Q: Which surface of the target does this antibody Fv cover? The target is a bacterial carrier domain-containing protein, possibly just one domain of it.

Target sequence: MQRAEIQRQILAILEDLFEFENPGLNDNLRDDHGFDSIDAIELLGEIEKILGFSLTRAEKEKAMTIRTINDILDYIEVVASEHNQ

Starting Fv: VH: EVQLVESGGGLVQPGGSLRLSCAASGFTFSDYYMNWVRQAPGKGLEWVGEIQSKSKSYTTHYAESVKGRFTISRDDSKNSLYLQMNSLKTEDTAVYYCARVDSGDTGGIFYAFYLDPWGQGTTVTVSS VL: DIVMTQTPLSLSVTPGQPASISCKSSQSLNDDFAELFLNWVLQKPGQSPQRLIYEVSNRASGVPDRFSGSGSGTDFTLKISRVEAEDVGVYYCMQGFGKTTFGQGTKLEIK

Folding the sequences together gives this model.
């Protein structure tokens, strides 16, 4: 799956499920959109749907550094590549 | 100083109603989720419910034991949290605490939630 | 709802001796970082509850280093390395993922 498609799906999730207004790729999820820790856990579930597989604990731990929407996209690319897809 | 002060407790008959208030000071009230927790005489702590901030559209969640009978609301302009209790039962007899949901300072989107501070509590007695 | 089960429910300890309190969740807290919301609360006699430990192992401000928290998955532990008279009270584990739930409480007394 290419980054452009990942971006399209993530922005749709953020707008539709998490009700973000006009999300920008460099927006800080917590500071700019009120994204909380429970939202973050729900987002991991949505990422699993995009990827088509369940994330391991180690793969989920790589998400701990996510701060921006771009960071979500980077995370998905890394995990997709390392999971042999 | 961060403070929470509950009020409005008292004696009420079964089937009655009562409204509790929690006055907040020393912090930006509108930024925080708020909880109600109760403790029956000689018993443990029981979560009653939560109201989130404006950024989460003031979403509420309730324990099953109170759902449909209790309503949590807030007025950010008055730094006040409320618990409307209807159809009260003897098992609702308890000390009622308000508590602020605070968070860990990690800088990421995965951060701790915890209750701090707690108010002093207000006593509700439901008895005929 | 996640059920939190504490053992023991009552504990009588000689001053200077260690104490250990177990808290077990009805489902694993690992899968979604739900341990971020695993806390310990202390209620001293005649007082409101106060936070003690957050995120499994982090001591709240002002909590002595003789208190420690640990655990993962379904099994969490609060330890006091040397119990002091000021430690008397009821200790609750709680989890805040989704609907908040508390353990039953463990009453700590000095014998």
């Amino acid at each position: 799956m290419q980054r452009a498609e990942i971006q399209r799906q993530i922005l749709a999730i953020l707008e539709d499920l998490f009700e973000f207004e006009n999300p920008g790729l460099n927006d800080n999820l917590r500071d700019d959109h009120g994204f909380d820790s429970i939202d973050a856990i729900e987002l991991l579930g949505e990422i699993e749907k995009i990827l088509g597989f369940s994330l391991t604990r180690a793969e989920k731990e790589k998400a701990m550094t996510i701060r921006t929407i771009n960071d979500i996209l980077d995370y998905i690319e890394v995990v997709a590549s390392e999971h042999n897809q | 100083e961060v403070q929470l002060v509950e009020s409005g407790g008292g004696l009420v008959q079964p089937g009655g109603s009562l409204r509790l208030s929690c006055a907040a000071s020393g912090f930006t009230f509108s930024d925080y989720y708020m909880n109600w927790v109760r403790q029956a005489p000689g018993k443990g702590l029981e979560w009653v419910g939560e109201i989130q901030s404006k950024s989460k559209s003031y979403t509420t969640h309730y324990a099953e034991s109170v759902k449909g009978r209790f309503t949590i609301s807030r007025d950010d302009s008055k730094n006040s949290l409320y618990l409307q209790m209807n159809s009260l039962k003897t098992e609702d007899t308890a000390v009622y605490y308000c508590a602020r949901v605070d968070s860990g300072d990690t800088g990421g989107i995965f951060y701790a939630f915890y209750l701090d501070p707690w108010g002093q509590g207000t006593t509700v007695t439901v008895s005929s | 709802d996640i059920v939190m089960t504490q053992t023991p429910l009552s504990l009588s300890v000689t001053p200077g001796q260690p104490a250990s309190i177990s808290c077990k969740s009805s489902q694993s807290l690992n899968d979604d970082f739900a341990e971020l919301f695993l806390n310990w609360v202390l209620q001293k006699p005649g007082q409101s509850p106060q936070r003690l430990i957050y995120e499994v192992s982090n001591r709240a401000s002002g909590v002595p280093d003789r208190f420690s928290g640990s655990g993962s998955g379904t099994d969490f532990t609060l330890k006091i390395s040397r119990v002091e008279a000021e430690d008397v009270g009821v200790y609750y584990c709680m989890q805040g993922f989704g609907k908040t739930t508390f353990g039953q409480g463990t009453k700590l007394e000095i014998k």

A: It covers a mostly helical face, where the target's hydrophobic Ile38, Ile41, Leu44 and Met64 lie among charged residues such as Arg30, Asp36, Arg57 and Lys60. All structures and binding changes here are computed, not measured. Binder residues carry a VH or VL label, and numbering is sequential along each chain.

Q: What happens to binding when the binder carries VL G98R?

A: It probably improves. The CDR-L3 glycine only grazes the target's Ile38, whereas arginine reaches target Glu42 and forms a salt bridge. That pairing seems to outweigh the loss of the bridge between VL Asp32 and target Lys60. This candidate becomes the working design.

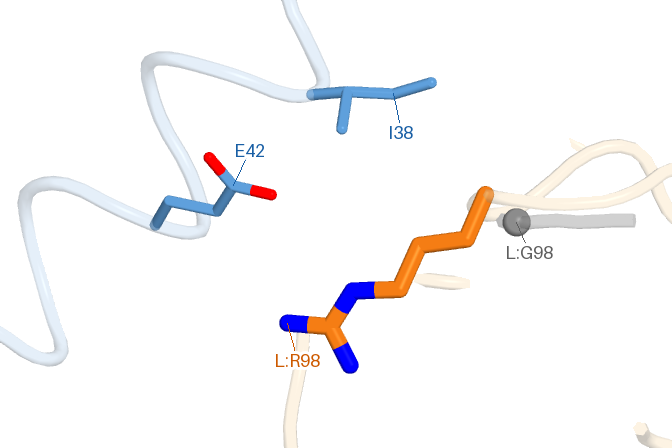
VL G98R is shown near target Ile38 and Glu42, with the old side chain gray, the new one orange and target residues blue. Each close-up shows one of several predicted models, with close polar atoms joined by dashes; only those that persist from model to model count as bonds in the text.

Q: How would VL E35Y fare against that working design?

A: Likely worse. The CDR-L1 glutamate pairs with the target's Arg57, while the uncharged tyrosine finds no lasting partner. VL Asn30 also loses its backbone hydrogen bond to that arginine, so the glutamate may help hold the loop against it.

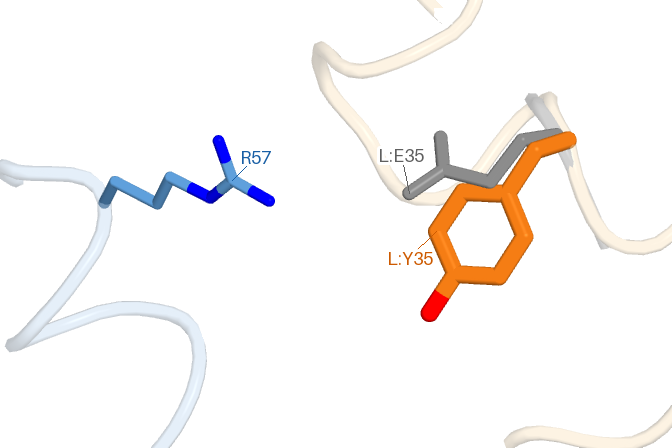
VL E35Y is shown with target Arg57.

Q: What's the outcome of VH S103D?

A: A large predicted reduction in binding. This CDR-H3 serine hydrogen-bonds to the target's Arg30, and aspartate makes a salt bridge instead. However, VH Gly108 loses its backbone bond to that arginine, and VH Tyr33 and VH Tyr111 lose their packing against target Asp36 and Ser37, respectively. New backbone bonds at VH Ile109 apparently don't make up for the disturbance.

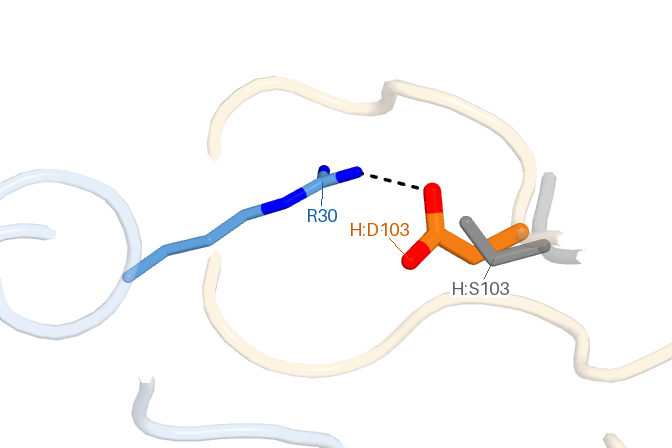
VH S103D is shown with target Arg30.

Q: Would VH G107D make a stronger or weaker binder?

A: Stronger, by prediction. This CDR-H3 position keeps its backbone hydrogen bond to the target's Arg67 and adds a salt bridge to it. The benefit plausibly comes from matching a charge without displacing other contacts. The mutation joins the working design.

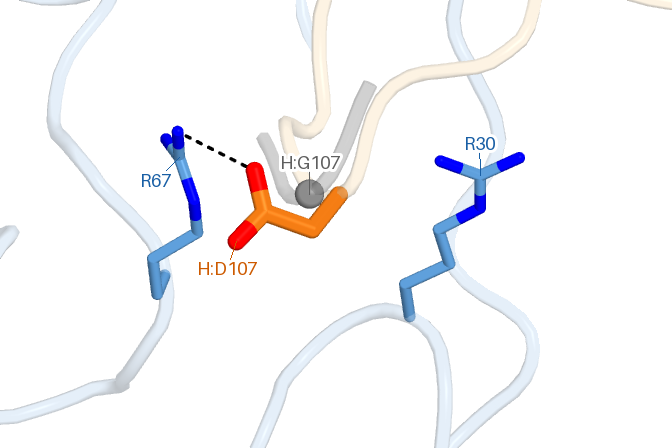
VH G107D is shown with target Arg30 and Arg67.

Q: Is VH I109M tolerated without loss of affinity?

A: No, predicted affinity falls sharply. The CDR-H3 isoleucine nestles among the target's Leu29, Phe35, Ala40 and Ile66. Methionine trades target Leu29 for Leu43, and although some hydrogen bonds appear, VH Gly108 and VH Tyr111 lose contacts. The pocket seems to suit a branched side chain better than a longer, flexible one.

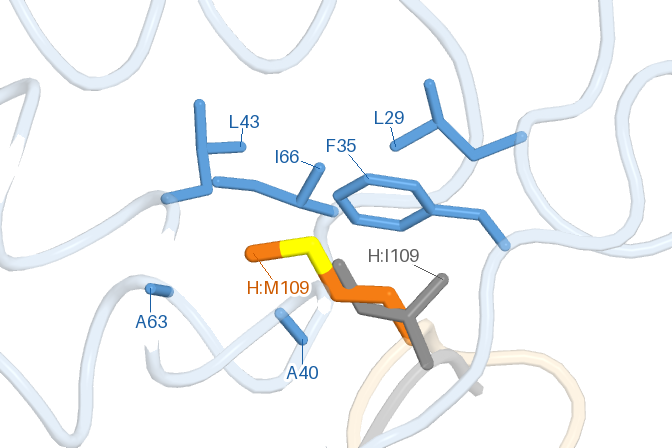
VH I109M is shown among target Leu29, Phe35, Ala40, Leu43, Ala63 and Ile66.

Q: What does VH T106S do to binding?

A: Binding probably stays level. Either residue at this CDR-H3 position makes a backbone hydrogen bond to the target's Arg30, so threonine's extra methyl appears to matter little. The working design keeps threonine.

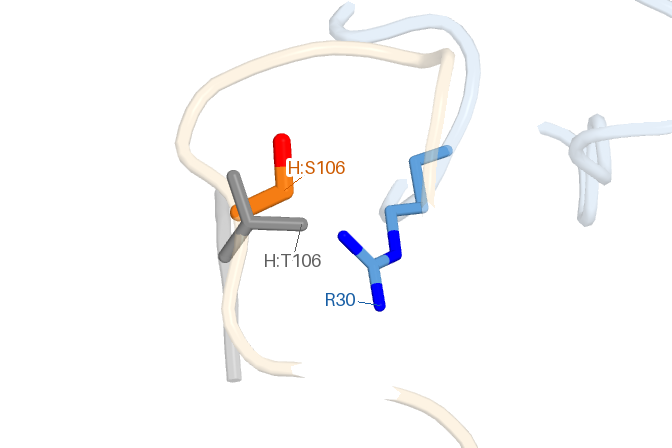
VH T106S is shown with target Arg30.

Q: How would a candidate with VH F113M compare?

A: Likely on par, and it isn't carried forward. The CDR-H3 phenylalanine rests against the target's Asp36 and Ile38, while methionine only brushes Asp36 and Ser37. VL Phe33 also slips off target Ile41. A new backbone bond from VH Ile109 to target Ser37 may compensate, but the contacts don't clearly explain the tolerance.

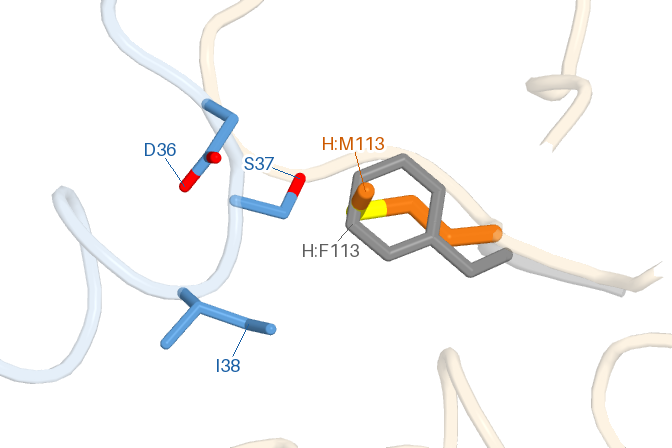
VH F113M is shown with target Asp36, Ser37 and Ile38.

Q: What comes of VL G96L?

A: No meaningful shift in predicted binding, so glycine stays. Both residues at this CDR-L3 position merely skim the target's Ile38. The added bulk finds no firm contact, and VL Asp32 stops leaning on target Ile41.

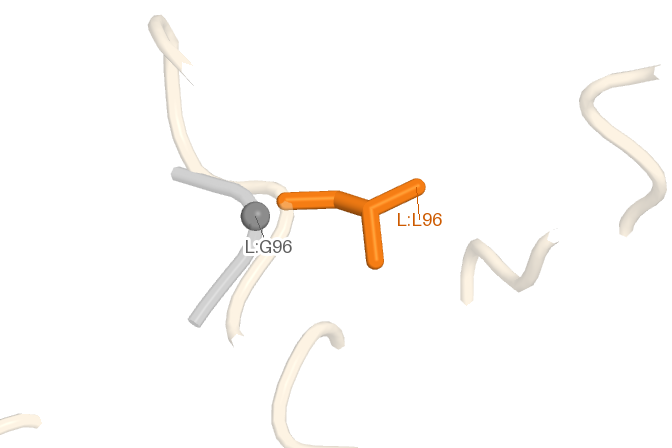
VL G96L is shown with no target residue close enough to be drawn.

Q: Is the binder stronger or weaker with VH S57A?

A: Neither, as modelled. The CDR-H2 serine has only a glancing contact with the target's Glu19, and alanine has no stable one, so there is presumably little to lose. Serine remains.

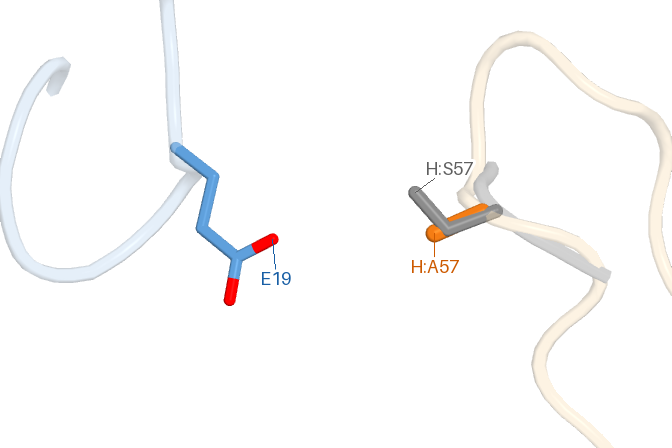
VH S57A is shown with target Glu19.

Q: Does affinity hold up with VL D32R?

A: No, a large loss is predicted. The CDR-L1 aspartate lies against the target's Ile41. Arginine instead lies along target Arg57, Lys60 and Met64 and bridges to Glu61, which puts its positive charge close to Arg57. Backbone bonds from VL Asn30 to target Arg57 and from VH Asp107 to target Arg67 disappear. Repulsion and these losses probably outweigh the contacts gained.

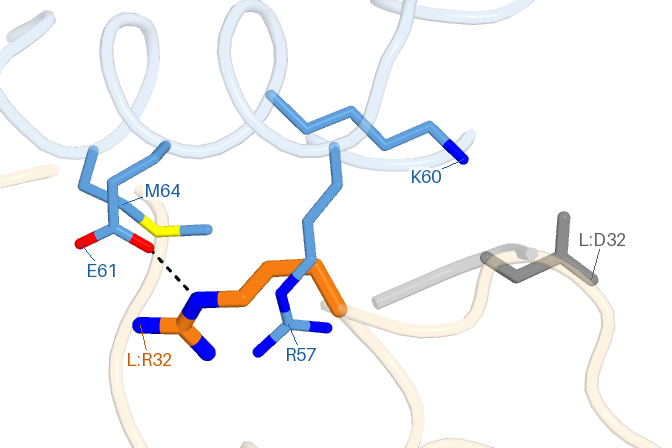
VL D32R is shown with target Arg57, Lys60, Glu61 and Met64, with the old binder laid onto the new pose.

Q: What happens when the binder carries VL E35R?

A: Binding probably deteriorates a great deal. The salt bridge to the target's Arg57 is gone, and the new arginine scarcely reaches target Met64. VL Asn30 and VL Asp31 lose their backbone bonds to the target too, despite some gains elsewhere. Together with the tyrosine result, this suggests that the negative charge matters here.

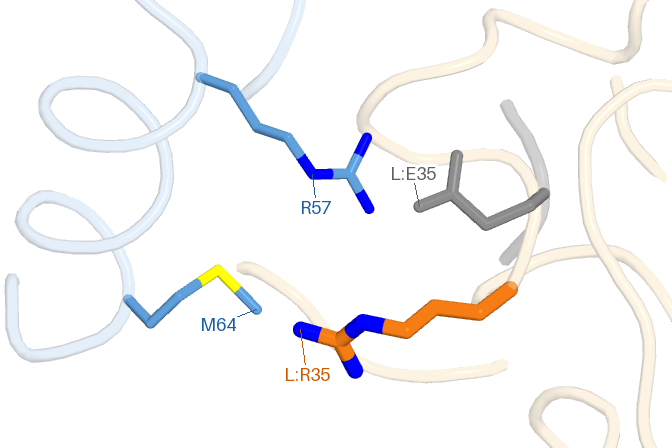
VL E35R is shown with target Arg57 and Met64.

Q: How would VL A34L fare relative to the working design?

A: Likely better, and it is carried forward. The CDR-L1 alanine has no persistent target contact. Leucine just reaches the target's Ile41, while VL Asp32 gives up its packing there. Extra hydrophobic cover may help, but so light a contact doesn't fully explain the gain.

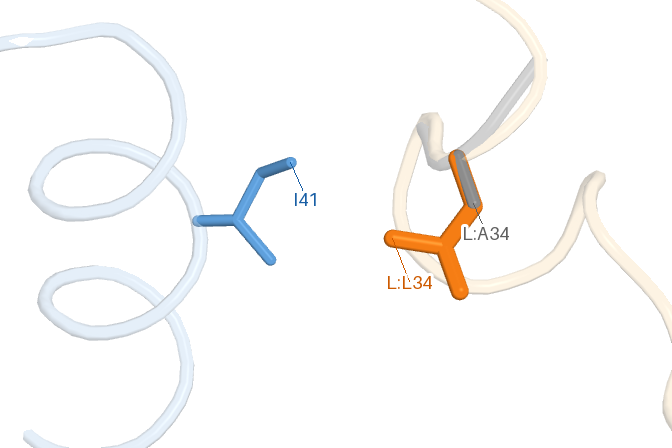
VL A34L is shown with target Ile41.

Q: What's the binding outcome of VH S103L?

A: A predicted reduction. In the current working design the serine only grazes the target's Arg30, and leucine does no more. VH Tyr111 loses its packing against target Ser37 as VH Ile109 gains a backbone bond there, which suggests that the larger side chain shifts CDR-H3.

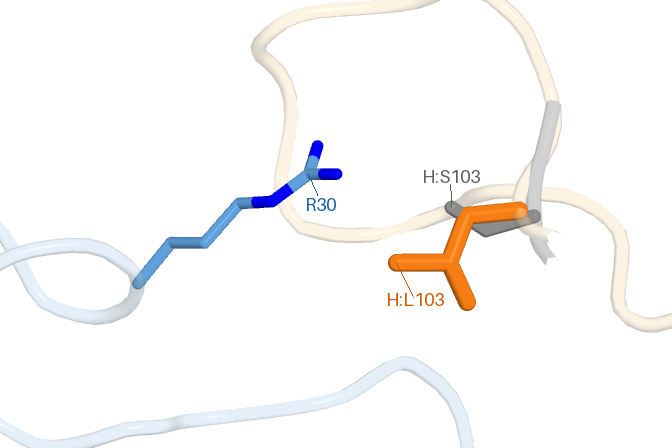
VH S103L is shown with target Arg30.

Q: Would you call the VL D31P candidate stronger or weaker?

A: Neither; its computed binding is comparable. This CDR-L1 position bonds to the target's Lys60 through its backbone, and proline preserves that bond, which may explain the tolerance. The working design keeps aspartate.

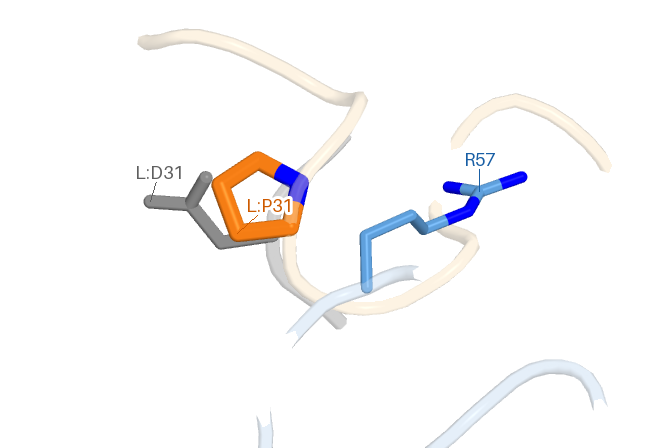
VL D31P is shown with target Arg57.

Q: Is VH T106S tolerated now that VL Leu34 is present?

A: Yes, with expected affinity again unchanged. The backbone bond to the target's Arg30 persists with either side chain, and threonine stays.

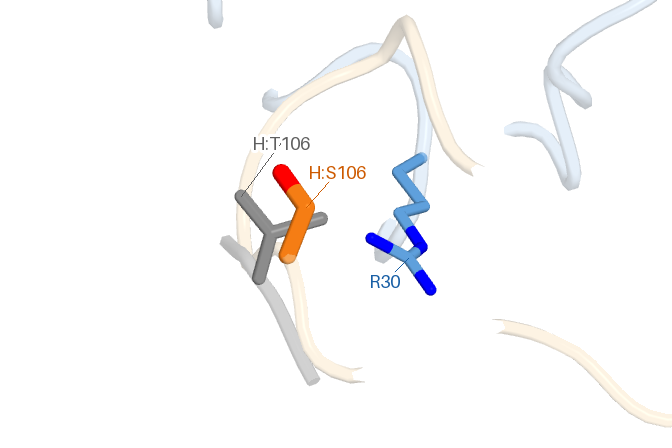
VH T106S is shown beside target Arg30.

Q: What happens to binding with VL F33R?

A: It probably deteriorates. The CDR-L1 phenylalanine spreads across the target's Ile41, Leu44, Arg57, Lys60, Glu61 and Met64. Of that packing, arginine retains only Ile41, and it brings a like charge near target Arg57. Both changes are likely to contribute.

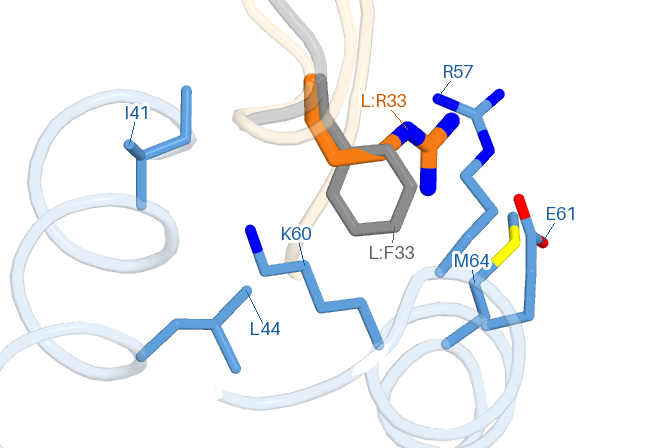
VL F33R is shown among target Ile41, Leu44, Arg57, Lys60, Glu61 and Met64.

Q: How would VH S103D fare in the present working design?

A: Likely worse. Aspartate turns a faint contact with the target's Arg30 into a salt bridge, but VH Tyr111 again loses its packing against target Ser37. Leucine brings the same loss, so fit within the loop seems to matter more than charge here.

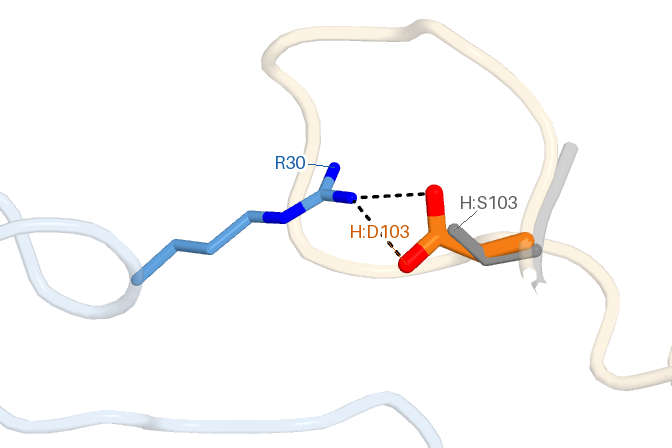
VH S103D is shown beside target Arg30.

Q: Which design comes out best overall?

A: The one with VL G98R + VH G107D + VL A34L. It is predicted to bind far better than the starting Fv, and its interface is modelled with confidence.

Final Fv: VH: EVQLVESGGGLVQPGGSLRLSCAASGFTFSDYYMNWVRQAPGKGLEWVGEIQSKSKSYTTHYAESVKGRFTISRDDSKNSLYLQMNSLKTEDTAVYYCARVDSGDTDGIFYAFYLDPWGQGTTVTVSS VL: DIVMTQTPLSLSVTPGQPASISCKSSQSLNDDFLELFLNWVLQKPGQSPQRLIYEVSNRASGVPDRFSGSGSGTDFTLKISRVEAEDVGVYYCMQGFRKTTFGQGTKLEIK

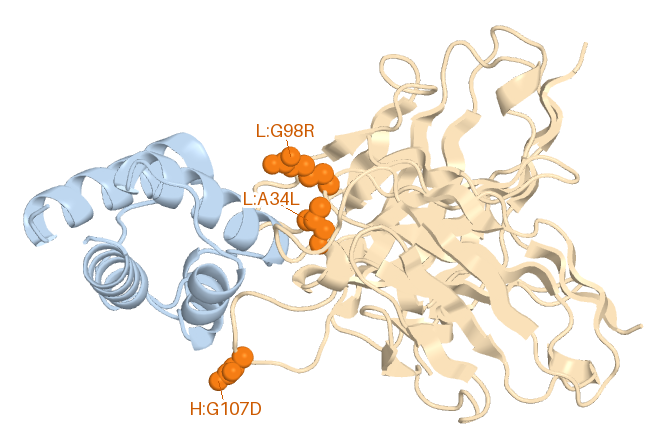
The whole final complex is shown with the target pale blue, the binder pale orange and the side chains that differ from the start as orange spheres.

Q: What does this target want from a binder?

A: The predictions favor a hydrophobic center with matched charges around it. Branched VH Ile109 fits the pocket by target Leu29 and Phe35, and aromatic VL Phe33 covers the patch around target Leu44 and Met64. VH Phe110 and VH Tyr111 also pack broadly, though no candidate replaces them. Leucine is preferred to alanine at VL 34, for less clear reasons.

Around that center, the predictions favor arginine at VL 98 facing target Glu42, aspartate at VH 107 facing target Arg67, and glutamate at VL 35 facing target Arg57. Positions with backbone or glancing contacts often accept a change, but VH 103 does best as a small serine, even when a replacement offers a salt bridge. The predictions also argue against methionine at VH 109, against removing the acid at VL 35, and against arginine at VL 32, 33 or 35, near the target's positive Arg57 and Lys60.